The target is a bacterial DUF5615 domain-containing protein: MDKVKIYTDEDLAIAISRALRLRGFKAYTTIEQGRSNSSDEEQIEYATSIGAVLLTHNVQDFPRIHYEFMRRGEHHCGIIIAKQVSVGEIVRSFLHLASTLSAEDMEDRLEYLSNW

The starting antibody Fv, with heavy and light chains each numbered sequentially: VH: EVQLQESGPSLVKPSQTLSLTCSVTGDSITTGFWNWIRKFPGNKLEYMGYIQSSVFTFYNPSLESRISITRDTSKNQYYLQLNSVTTEDTATYFCARSRNFSPITYWGQGTTLTVSS VL: QAVVTQESALTTSPGETVTLTCRSSTGAVADGYYVNWVQEKPDHLFTGLIGGRNRRAPGVPARFSGSLIGDKAALTITGAQTEDEAIYFCALWYDGAWVFGGGTKLTVL

This is the structural model for those sequences.
Amino acid sequence: MDKVKIYTDEDLAIAISRALRLRGFKAYTTIEQGRSNSSDEEQIEYATSIGAVLLTHNVQDFPRIHYEFMRRGEHHCGIIIAKQVSVGEIVRSFLHLASTLSAEDMEDRLEYLSNW
Amino acid sequence: EVQLQESGPSLVKPSQTLSLTCSVTGDSITTGFWNWIRKFPGNKLEYMGYIQSSVFTFYNPSLESRISITRDTSKNQYYLQLNSVTTEDTATYFCARSRNFSPITYWGQGTTLTVSS
Amino acid sequence: QAVVTQESALTTSPGETVTLTCRSSTGAVADGYYVNWVQEKPDHLFTGLIGGRNRRAPGVPARFSGSLIGDKAALTITGAQTEDEAIYFCALWYDGAWVFGGGTKLTVL
């Protein structure tokens, strides 16, 4: 079972993606991919095109976007909602999630990192 | 091995609320998709909805005004509540688990509920 | 509202290849539709077989496979066995729900 690959939106600290890379995860950022002007829906579509889970602080918009994708039958590789807590707390919770859920397990799935 | 077992009343009167429990062994309900499906007389299946992680639920729009799916992670159980039942809600009710969004792999053996005066 | 249509009954023999189909009233079953194939044996014994991206559930024999044939979803049993006698339901994810077909009764003689 393949480990999750991560795509972070522009609101996540770059230190998060760096810390995940040091722990052996493939992590991509919106800034590094040149996508800072993309809409939220374009971001999840791009993450899906590269087989990545979207990691975001956007607690308001992405649950609604996920619901709308499921209503329309639109596939995505997963969404993880993280509150604005420390880099260390986000990384620790992400590592717990990723030890439990594979990339395949995250497909068409929304998770809240605060539950991990 | 994942096992699911439905429990609840076998008879409910019209206008009452149906409440069913799914007891799960062999896996934690904190992961995966935990579904409710019912089978009507005449072999017609209807998807009712799912709960995944404690916050996110998704319901069949046809039932949305009447349905609630909840869970209790300490008991490893999840629940179906269906309000304002009529005789048309008479069916065999199944809880079922998906690891991914699909397929819906493991099903309980079902519990038959009759709505009658 | 979408209607999912399946053959009501099919008969095959041990060792034969049989294909069950699943058609949507709203048009072609396209790539990206989620498909659910489930098997029902006597006394309400349901088992999931094939899911999204034609994923076979763990422990399901390799003789079961999913595909798209023309504008329909299909379940193929390559080398049917007597224990494959069952009712097979398909479901397509449409407008916020799995919409099930009426089921195909497969007889293996």
């Amino acid at each position: 079972m393949d480990k999750v690959k991560i795509y972070t939106d522009e609101d996540l600290a770059i230190a998060i993606s760096r810390a995940l890379r040091l722990r052996g995860f493939k992590a991509y950022t919106t800034i590094e991919q040149g996508r800072s002007n993309s809409s939220d829906e374009e971001q999840i579509e791009y993450a899906t095109s590269i087989g990545a889970v979207l990691l975001t602080h956007n607690v308001q918009d992405f649950p609604r976007i996920h619901y709308e994708f499921m209503r329309r039958g639109e596939h995505h590789c997963g969404i993880i909602i993280a509150k604005q807590v420390s880099v260390g707390e986000i990384v620790r919770s992400f590592l717990h999630l990723a030890s439990t859920l594979s990339a395949e397990d995250m497909e068409d799935r929304l998770e809240y990192l605060s539950n991990w | 091995e994942v096992q699911l077992q439905e429990s609840g009343p076998s008879l409910v009167k019209p206008s009452q609320t149906l409440s069913l429990t799914c007891s799960v062994t062999g896996d934690s309900i904190t992961t995966g998709f935990w579904n409710w499906i019912r089978k009507f007389p005449g072999n017609k299946l209807e998807y009712m909805g799912y709960i995944q992680s404690s916050v996110f639920t998704f319901y069949n729009p046809s039932l949305e005004s009447r349905i609630s799916i909840t869970r209790d992670t300490s008991k490893n159980q999840y629940y179906l509540q269906l309000n304002s039942v009529t005789t048309e809600d008479t069916a065999t009710y199944f809880c079922a688990r998906s690891r991914n969004f699909s397929p819906i792999t493991y099903w309980g053996q079902g519990t038959t509920l009759t709505v009658s005066s | 509202q979408a209607v999912v249509t399946q053959e009501s009954a099919l008969t095959t023999s041990p060792g034969e290849t049989v294909t069950l189909t699943c058609r949507s009233s709203t048009g072609a079953v396209a790539d990206g539709y989620y498909v659910n194939w489930v098997q029902e044996k006597p006394d309400h014994l349901f088992t999931g077989l094939i899911g999204g991206r034609n994923r076979r559930a763990p422990g399901v024999p390799a003789r079961f496979s999913g595909s798209l044939i023309g504008d329909k979803a299909a379940l193929t049993i390559t080398g049917a066995q007597t224990e494959d006698e069952a009712i097979y339901f398909c479901a397509l994810w449409y407008d916020g729900a799995w919409v099930f077909g009426g089921g195909t009764k497969l007889t293996v003689l």

All structures and effects on binding described here are computed, not measured.

## Variant 1

Heavy Q52E with light D95N ranks better than the starting design and becomes the reference. Heavy E52 keeps the glutamine's hydrogen bond to the backbone of target L110, adds one to target H66 and rests against target R109 and L110. Light N95 gives up the aspartate's salt bridge to target R71. The contacts point to the glutamate as the useful change, but this pair cannot establish that.

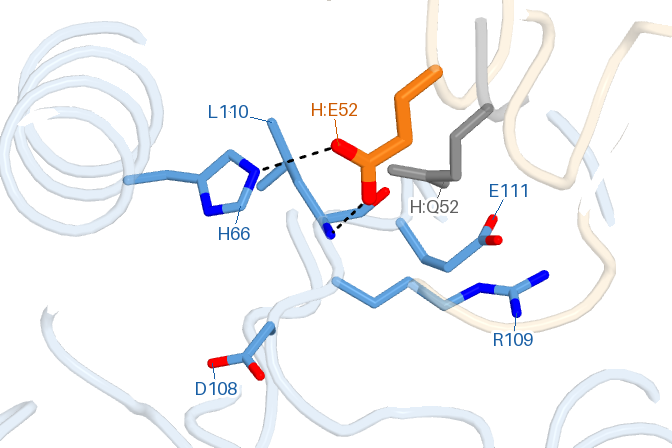
Heavy Q52E near target H66, R109 and L110, with the old side chain gray, the new one orange and target residues blue. The close-ups each come from a single predicted structure, whose polar contacts are dashed; some don't hold up in repeat predictions, and the text doesn't count them.

## Variant 2

With heavy V55Q and N100G plus light Y33P and Y34I, predicted affinity falls. The light tyrosines both touch target H75, and light Y34 hydrogen-bonds to its backbone and to target D108; their replacements retain only contact with target G73. Heavy G100 loses a hydrogen bond to target D105, while heavy position 55 is peripheral either way. The missing polar contacts plausibly share the blame.

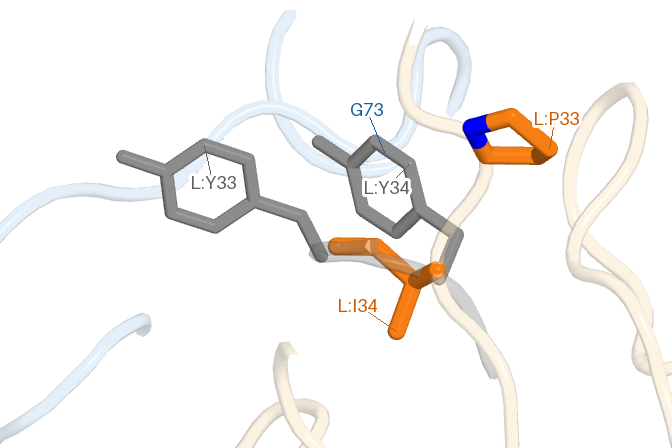
Light Y34I and Y33P near target G73, with the old binder laid onto the new pose.

## Variant 3

Heavy F58P scores far below the reference. The phenylalanine lies across Y67, M70 and R71 on a target helix, whereas proline only grazes Y67. Proline is probably too short to cover this patch and may also distort the backbone of CDR-H2.

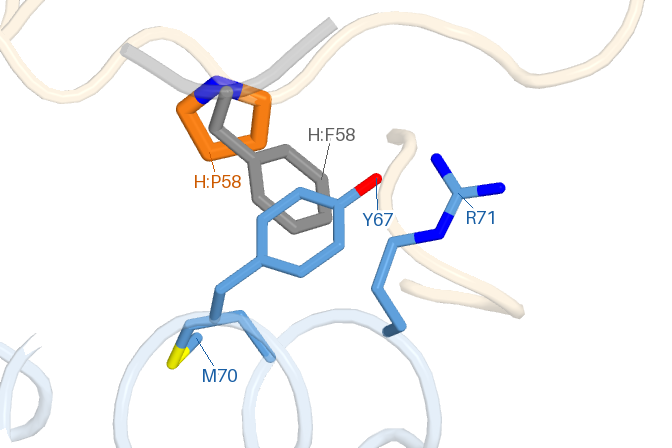
Heavy F58P beside target Y67, M70 and R71.

## Variant 4

Heavy E52A and V55A bring a large predicted loss. The complex cannot be modelled reliably, so the new contacts are unknown. In the reference, heavy V55 merely brushes target Y112 while heavy E52 bonds to target H66 and L110, making removal of the glutamate the likelier cause.

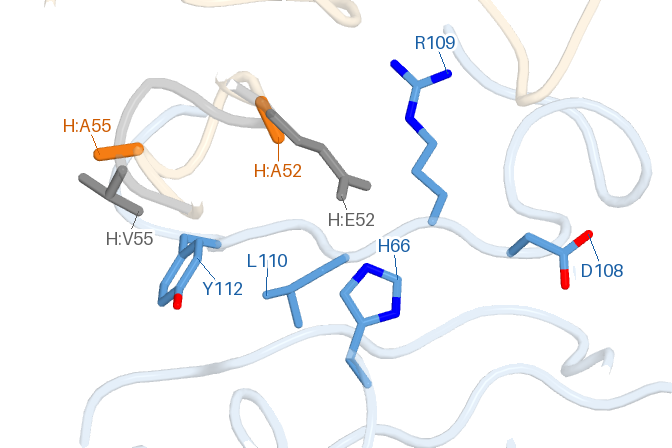
Heavy E52A and V55A laid onto the reference pose, near target H66, L110 and Y112.

## Variant 5

Heavy F56W with light Y33L comes out far behind in the prediction. Heavy F56 nestles against target H66, Y67 and L110. The bulkier tryptophan keeps L110 but trades the helix residues for contact with target P63 and a hydrogen bond to target Y112. Light L33 also loses the tyrosine's contact with target H75, so either mutation could be responsible.

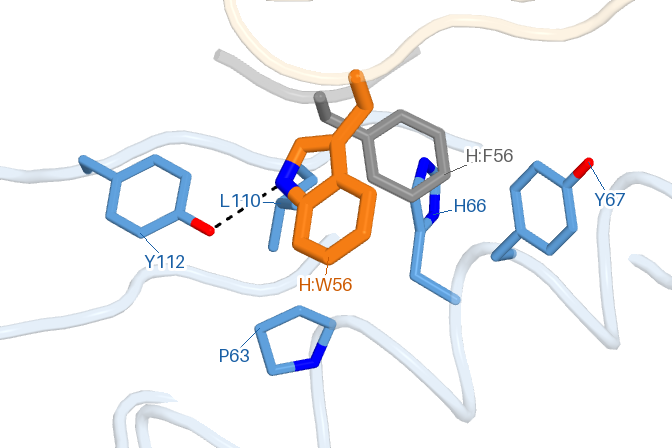
Heavy F56W among target P63, H66, Y67, L110 and Y112.

## Variant 6

Heavy F58L raises predicted affinity and is carried into the reference. Leucine covers target Y67, M70 and R71 as phenylalanine does, and light N95 now hydrogen-bonds to target R71. Taken with the proline result, this suggests that the patch needs a hydrophobic side chain with enough reach, but no aromatic ring.

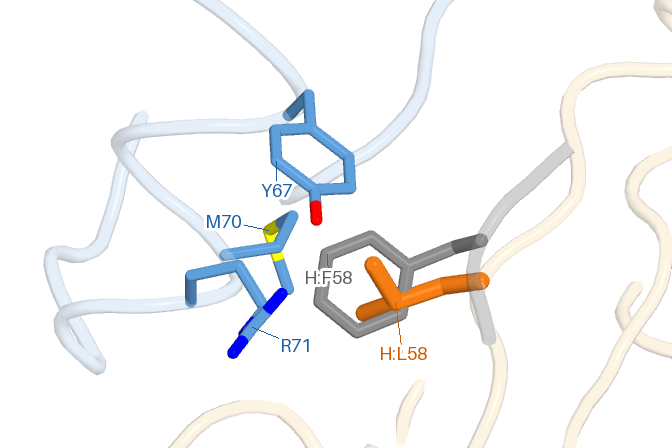
Heavy F58L beside target Y67, M70 and R71.

## Variant 7

Combining heavy S54N and L58T with light Y33P and G96A ranks far worse. No dependable pose emerges. In the reference, heavy S54 bonds to the backbone of target L110, heavy L58 and light G96 meet the helix around target R71, and light Y33 touches target H75. With so much disturbed, no single cause can be picked out.

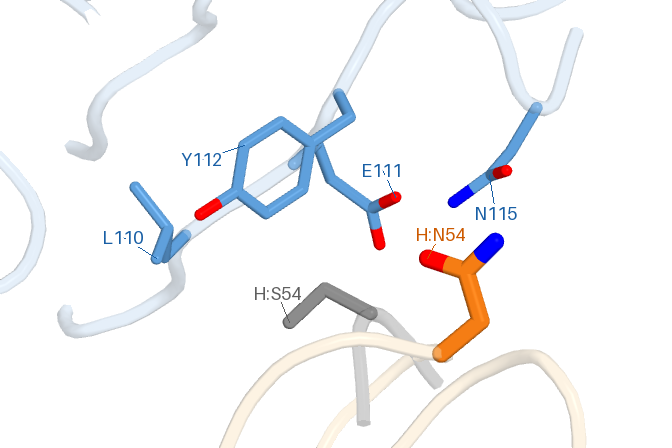
Heavy S54N laid onto the reference pose, near target L110, E111 and Y112.

## Variant 8

Light G96R makes predicted affinity fall sharply. This CDR-L3 glycine forms a backbone-to-backbone hydrogen bond with target R71. Arginine gains contacts with target Y67 and R71, but that bond disappears, as does the contact between heavy L58 and target R71. A side chain here probably prevents the loop's close approach to the helix.

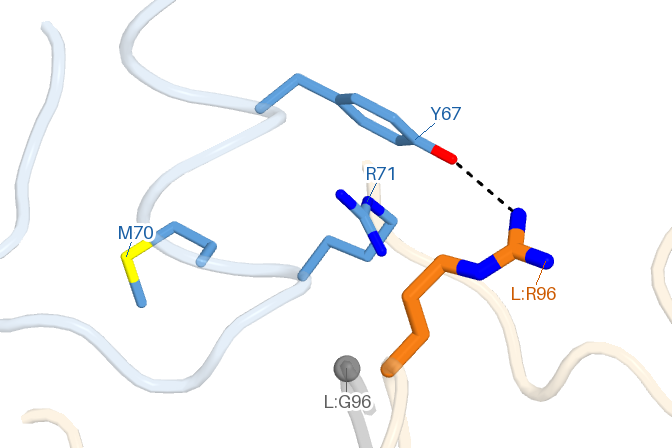
Light G96R beside target Y67, M70 and R71.

## Variant 9

The reversion heavy E52Q scores below the reference. Glutamine leans on target R109 but here lacks the glutamate's hydrogen bonds to target H66 and the L110 backbone. Since the side chains are almost the same size, this isolated mutation suggests that the carboxylate itself matters.

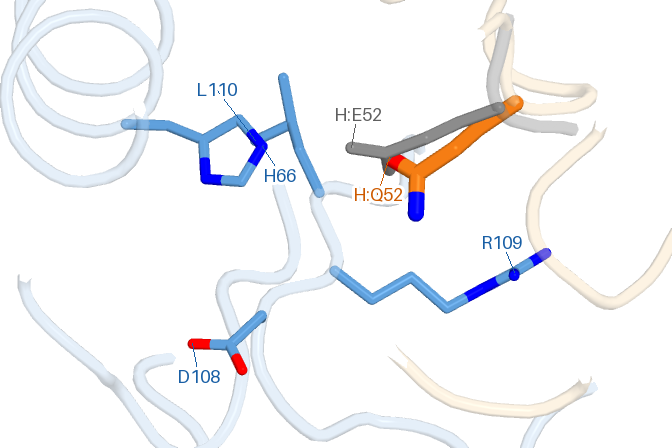
Heavy E52Q near target H66, R109 and L110.

## Variant 10

Heavy N100D together with light Y33W, Y34L and G96K gives a large predicted loss. The pose is too uncertain to supply new contacts. The replaced residues reach target E104 and D105 from the heavy chain, and target R71, G73, H75 and D108 from the light. Light G96K is a suspect, given the arginine result, but is not isolated.

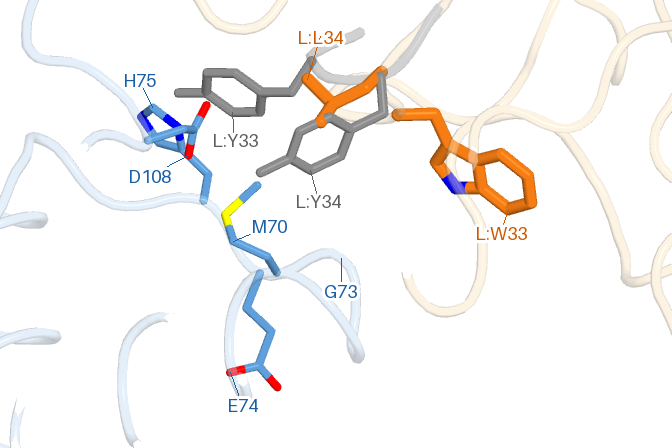
Light Y34L and Y33W laid onto the reference pose, near target G73, H75 and D108.

## Variant 11

Heavy E52I ranks far worse than the reference. Isoleucine touches target R109, but its side chain cannot hydrogen-bond to target H66 or L110, and neighboring heavy S53 and S54 lose contacts too. The site appears to want polarity: glutamate leads, glutamine follows and isoleucine trails.

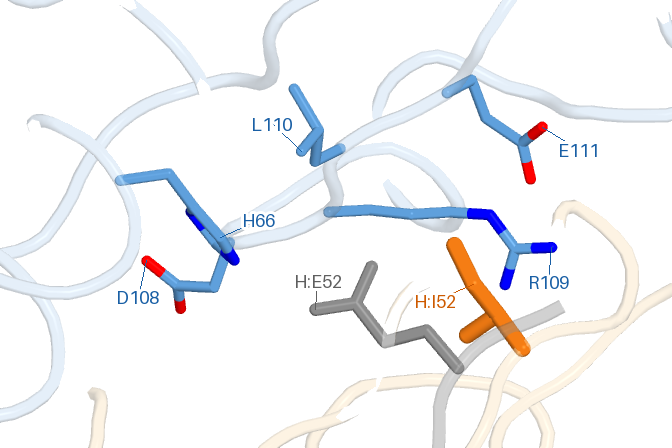
Heavy E52I near target H66, R109, L110 and E111.

## Variant 12

Heavy T30I, V55G and T57A with light Y34R come out ahead in the prediction, and all four enter the reference. Where heavy T30 only skims target R109, isoleucine lies against target T100 and bonds to R109 through its own backbone. Light R34 exchanges the tyrosine's bonds to target H75 and D108 for bonds to the backbone of target R72 and G73, at a helix end where exposed carbonyls should suit a positive charge.

Salt bridges also appear from heavy E52 to target R109 and from heavy R99 to target E104. Heavy positions 55 and 57 make no lasting contact before or after. The credit belongs to the set as a whole.

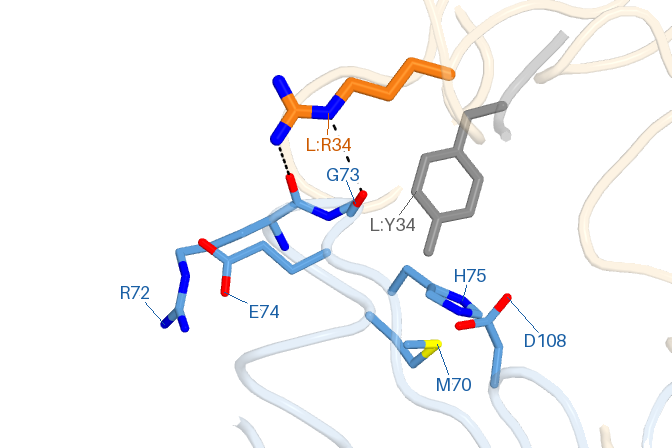
Light Y34R near target R72, G73, H75 and D108.

## Variant 13

For heavy F101Y with light G96T, predicted affinity drops steeply. Heavy F101 hardly meets the target, whereas tyrosine touches target D108 and bonds to the backbone of target E74. Light T96 contacts target Y67 and R71 but forfeits the glycine's backbone bond. This echoes light G96R and makes threonine the likelier cause.

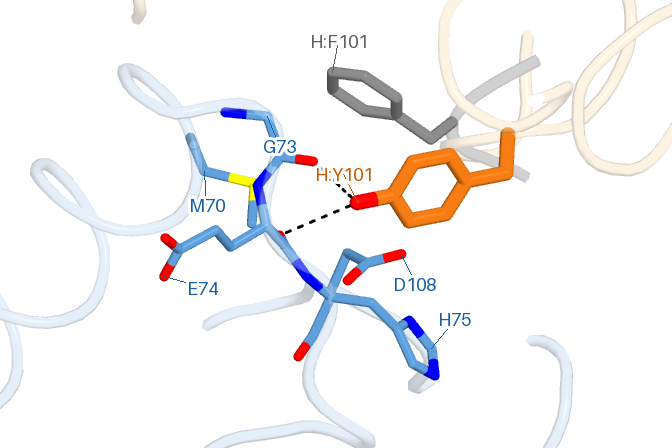
Heavy F101Y near target M70, E74 and D108.

## Variant 14

Heavy S54M and light R34W score below the reference. Methionine replaces a bond to the backbone of target L110 with nonpolar contact against target I81, L110 and Y112. Tryptophan lies along target G73 to H75 without the arginine's hydrogen bonds. The pose shifts, suggesting that the lost bonds help position the antibody.

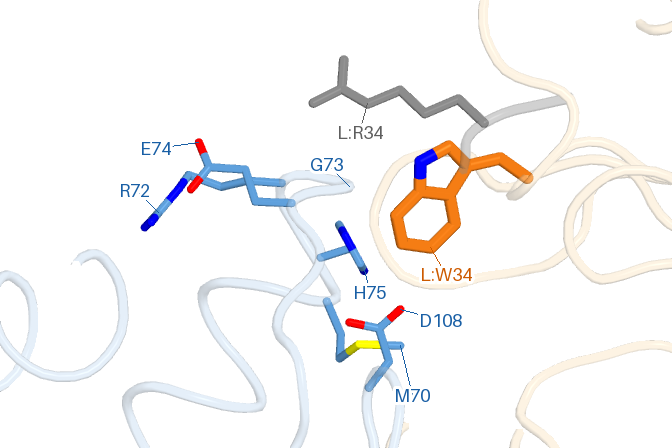
Light R34W near target R72, G73, E74 and H75.

## Variant 15

Light R55F ranks about level with the reference, which stays unchanged. The CDR-L2 arginine forms salt bridges with target E104 and E107, while phenylalanine makes no persistent contact. The contacts alone do not explain the tie; perhaps water competes well for these charges.

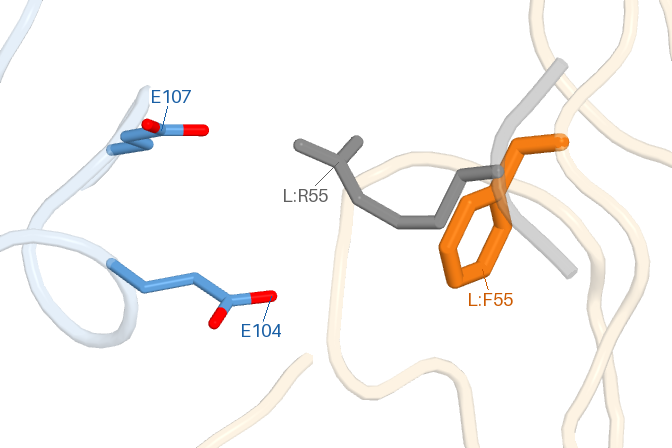
Light R55F near target E104 and E107.

## Variant 16

Heavy F33Y and S54H land far behind in the prediction. Tyrosine swaps the phenylalanine's packing against target D108 and R109 for a bond to the D108 backbone. Histidine touches target Y112 but loses the serine's bond to target L110. Either may loosen the fit along this target strand.

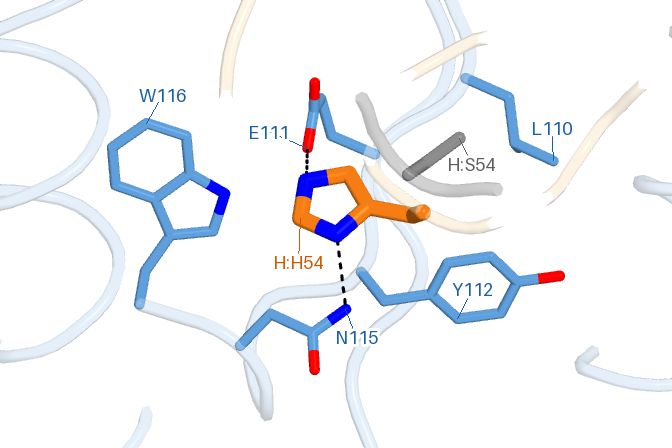
Heavy S54H near target L110, E111 and Y112.

## Variant 17

Heavy G32Q, F33W, Y50V and R99K yield a predicted loss. Glutamine still bonds to target R109, but tryptophan leaves target D108 and R109 for M70, and valine drops a faint contact with target M70. Lysine keeps the salt bridge to target D105 but not that to E104. The changes at heavy positions 33 and 99 are plausible causes, though neither is isolated.

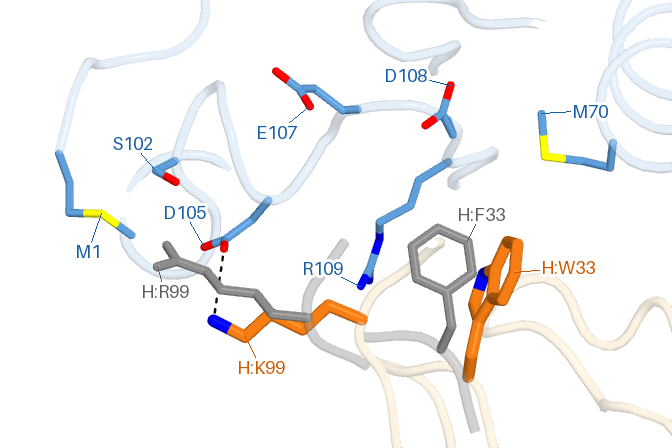
Heavy R99K and F33W near target M70, D105, D108 and R109.

## What the target favors

The best design is variant 12, which ranks far better than the start and has a confidently predicted interface. It carries heavy T30I, Q52E, V55G, T57A and F58L, with light Y34R and D95N.

Its sequence is: VH: EVQLQESGPSLVKPSQTLSLTCSVTGDSIITGFWNWIRKFPGNKLEYMGYIESSGFALYNPSLESRISITRDTSKNQYYLQLNSVTTEDTATYFCARSRNFSPITYWGQGTTLTVSS VL: QAVVTQESALTTSPGETVTLTCRSSTGAVADGYRVNWVQEKPDHLFTGLIGGRNRRAPGVPARFSGSLIGDKAALTITGAQTEDEAIYFCALWYNGAWVFGGGTKLTVL

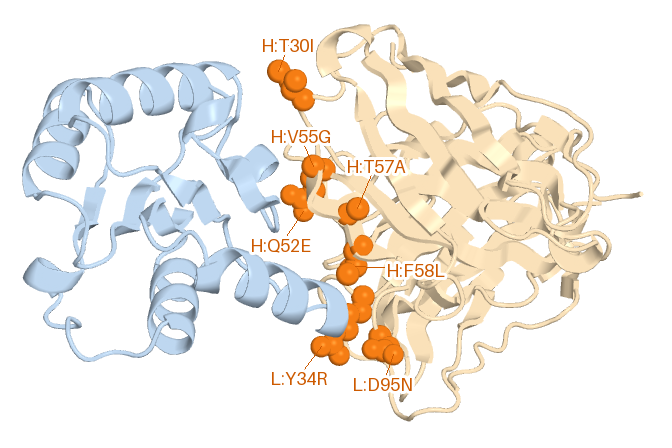
The final complex, with the target pale blue, the binder pale orange and side chains that differ from the start as orange spheres.

The predictions favor a binder that holds both the target strand at R109 and L110 and the target helix from H66 to R72. Single mutations give the firmest guidance: glutamate at heavy 52 to link strand and helix, a medium-sized hydrophobic leucine at heavy 58, and glycine at light 96 for backbone contact with target R71.

Combined mutations more tentatively favor phenylalanines at heavy 33 and 56, a small polar serine at heavy 54, isoleucine at heavy 30, arginine at light 34 for the helix end, and heavy R99 and N100 facing the acidic target E104 and D105. The charge at light 55 appears dispensable.

The predictions disfavor a nonpolar residue at heavy 52, proline at heavy 58, a side chain at light 96, and added bulk that displaces hydrogen bonds to the target's backbone.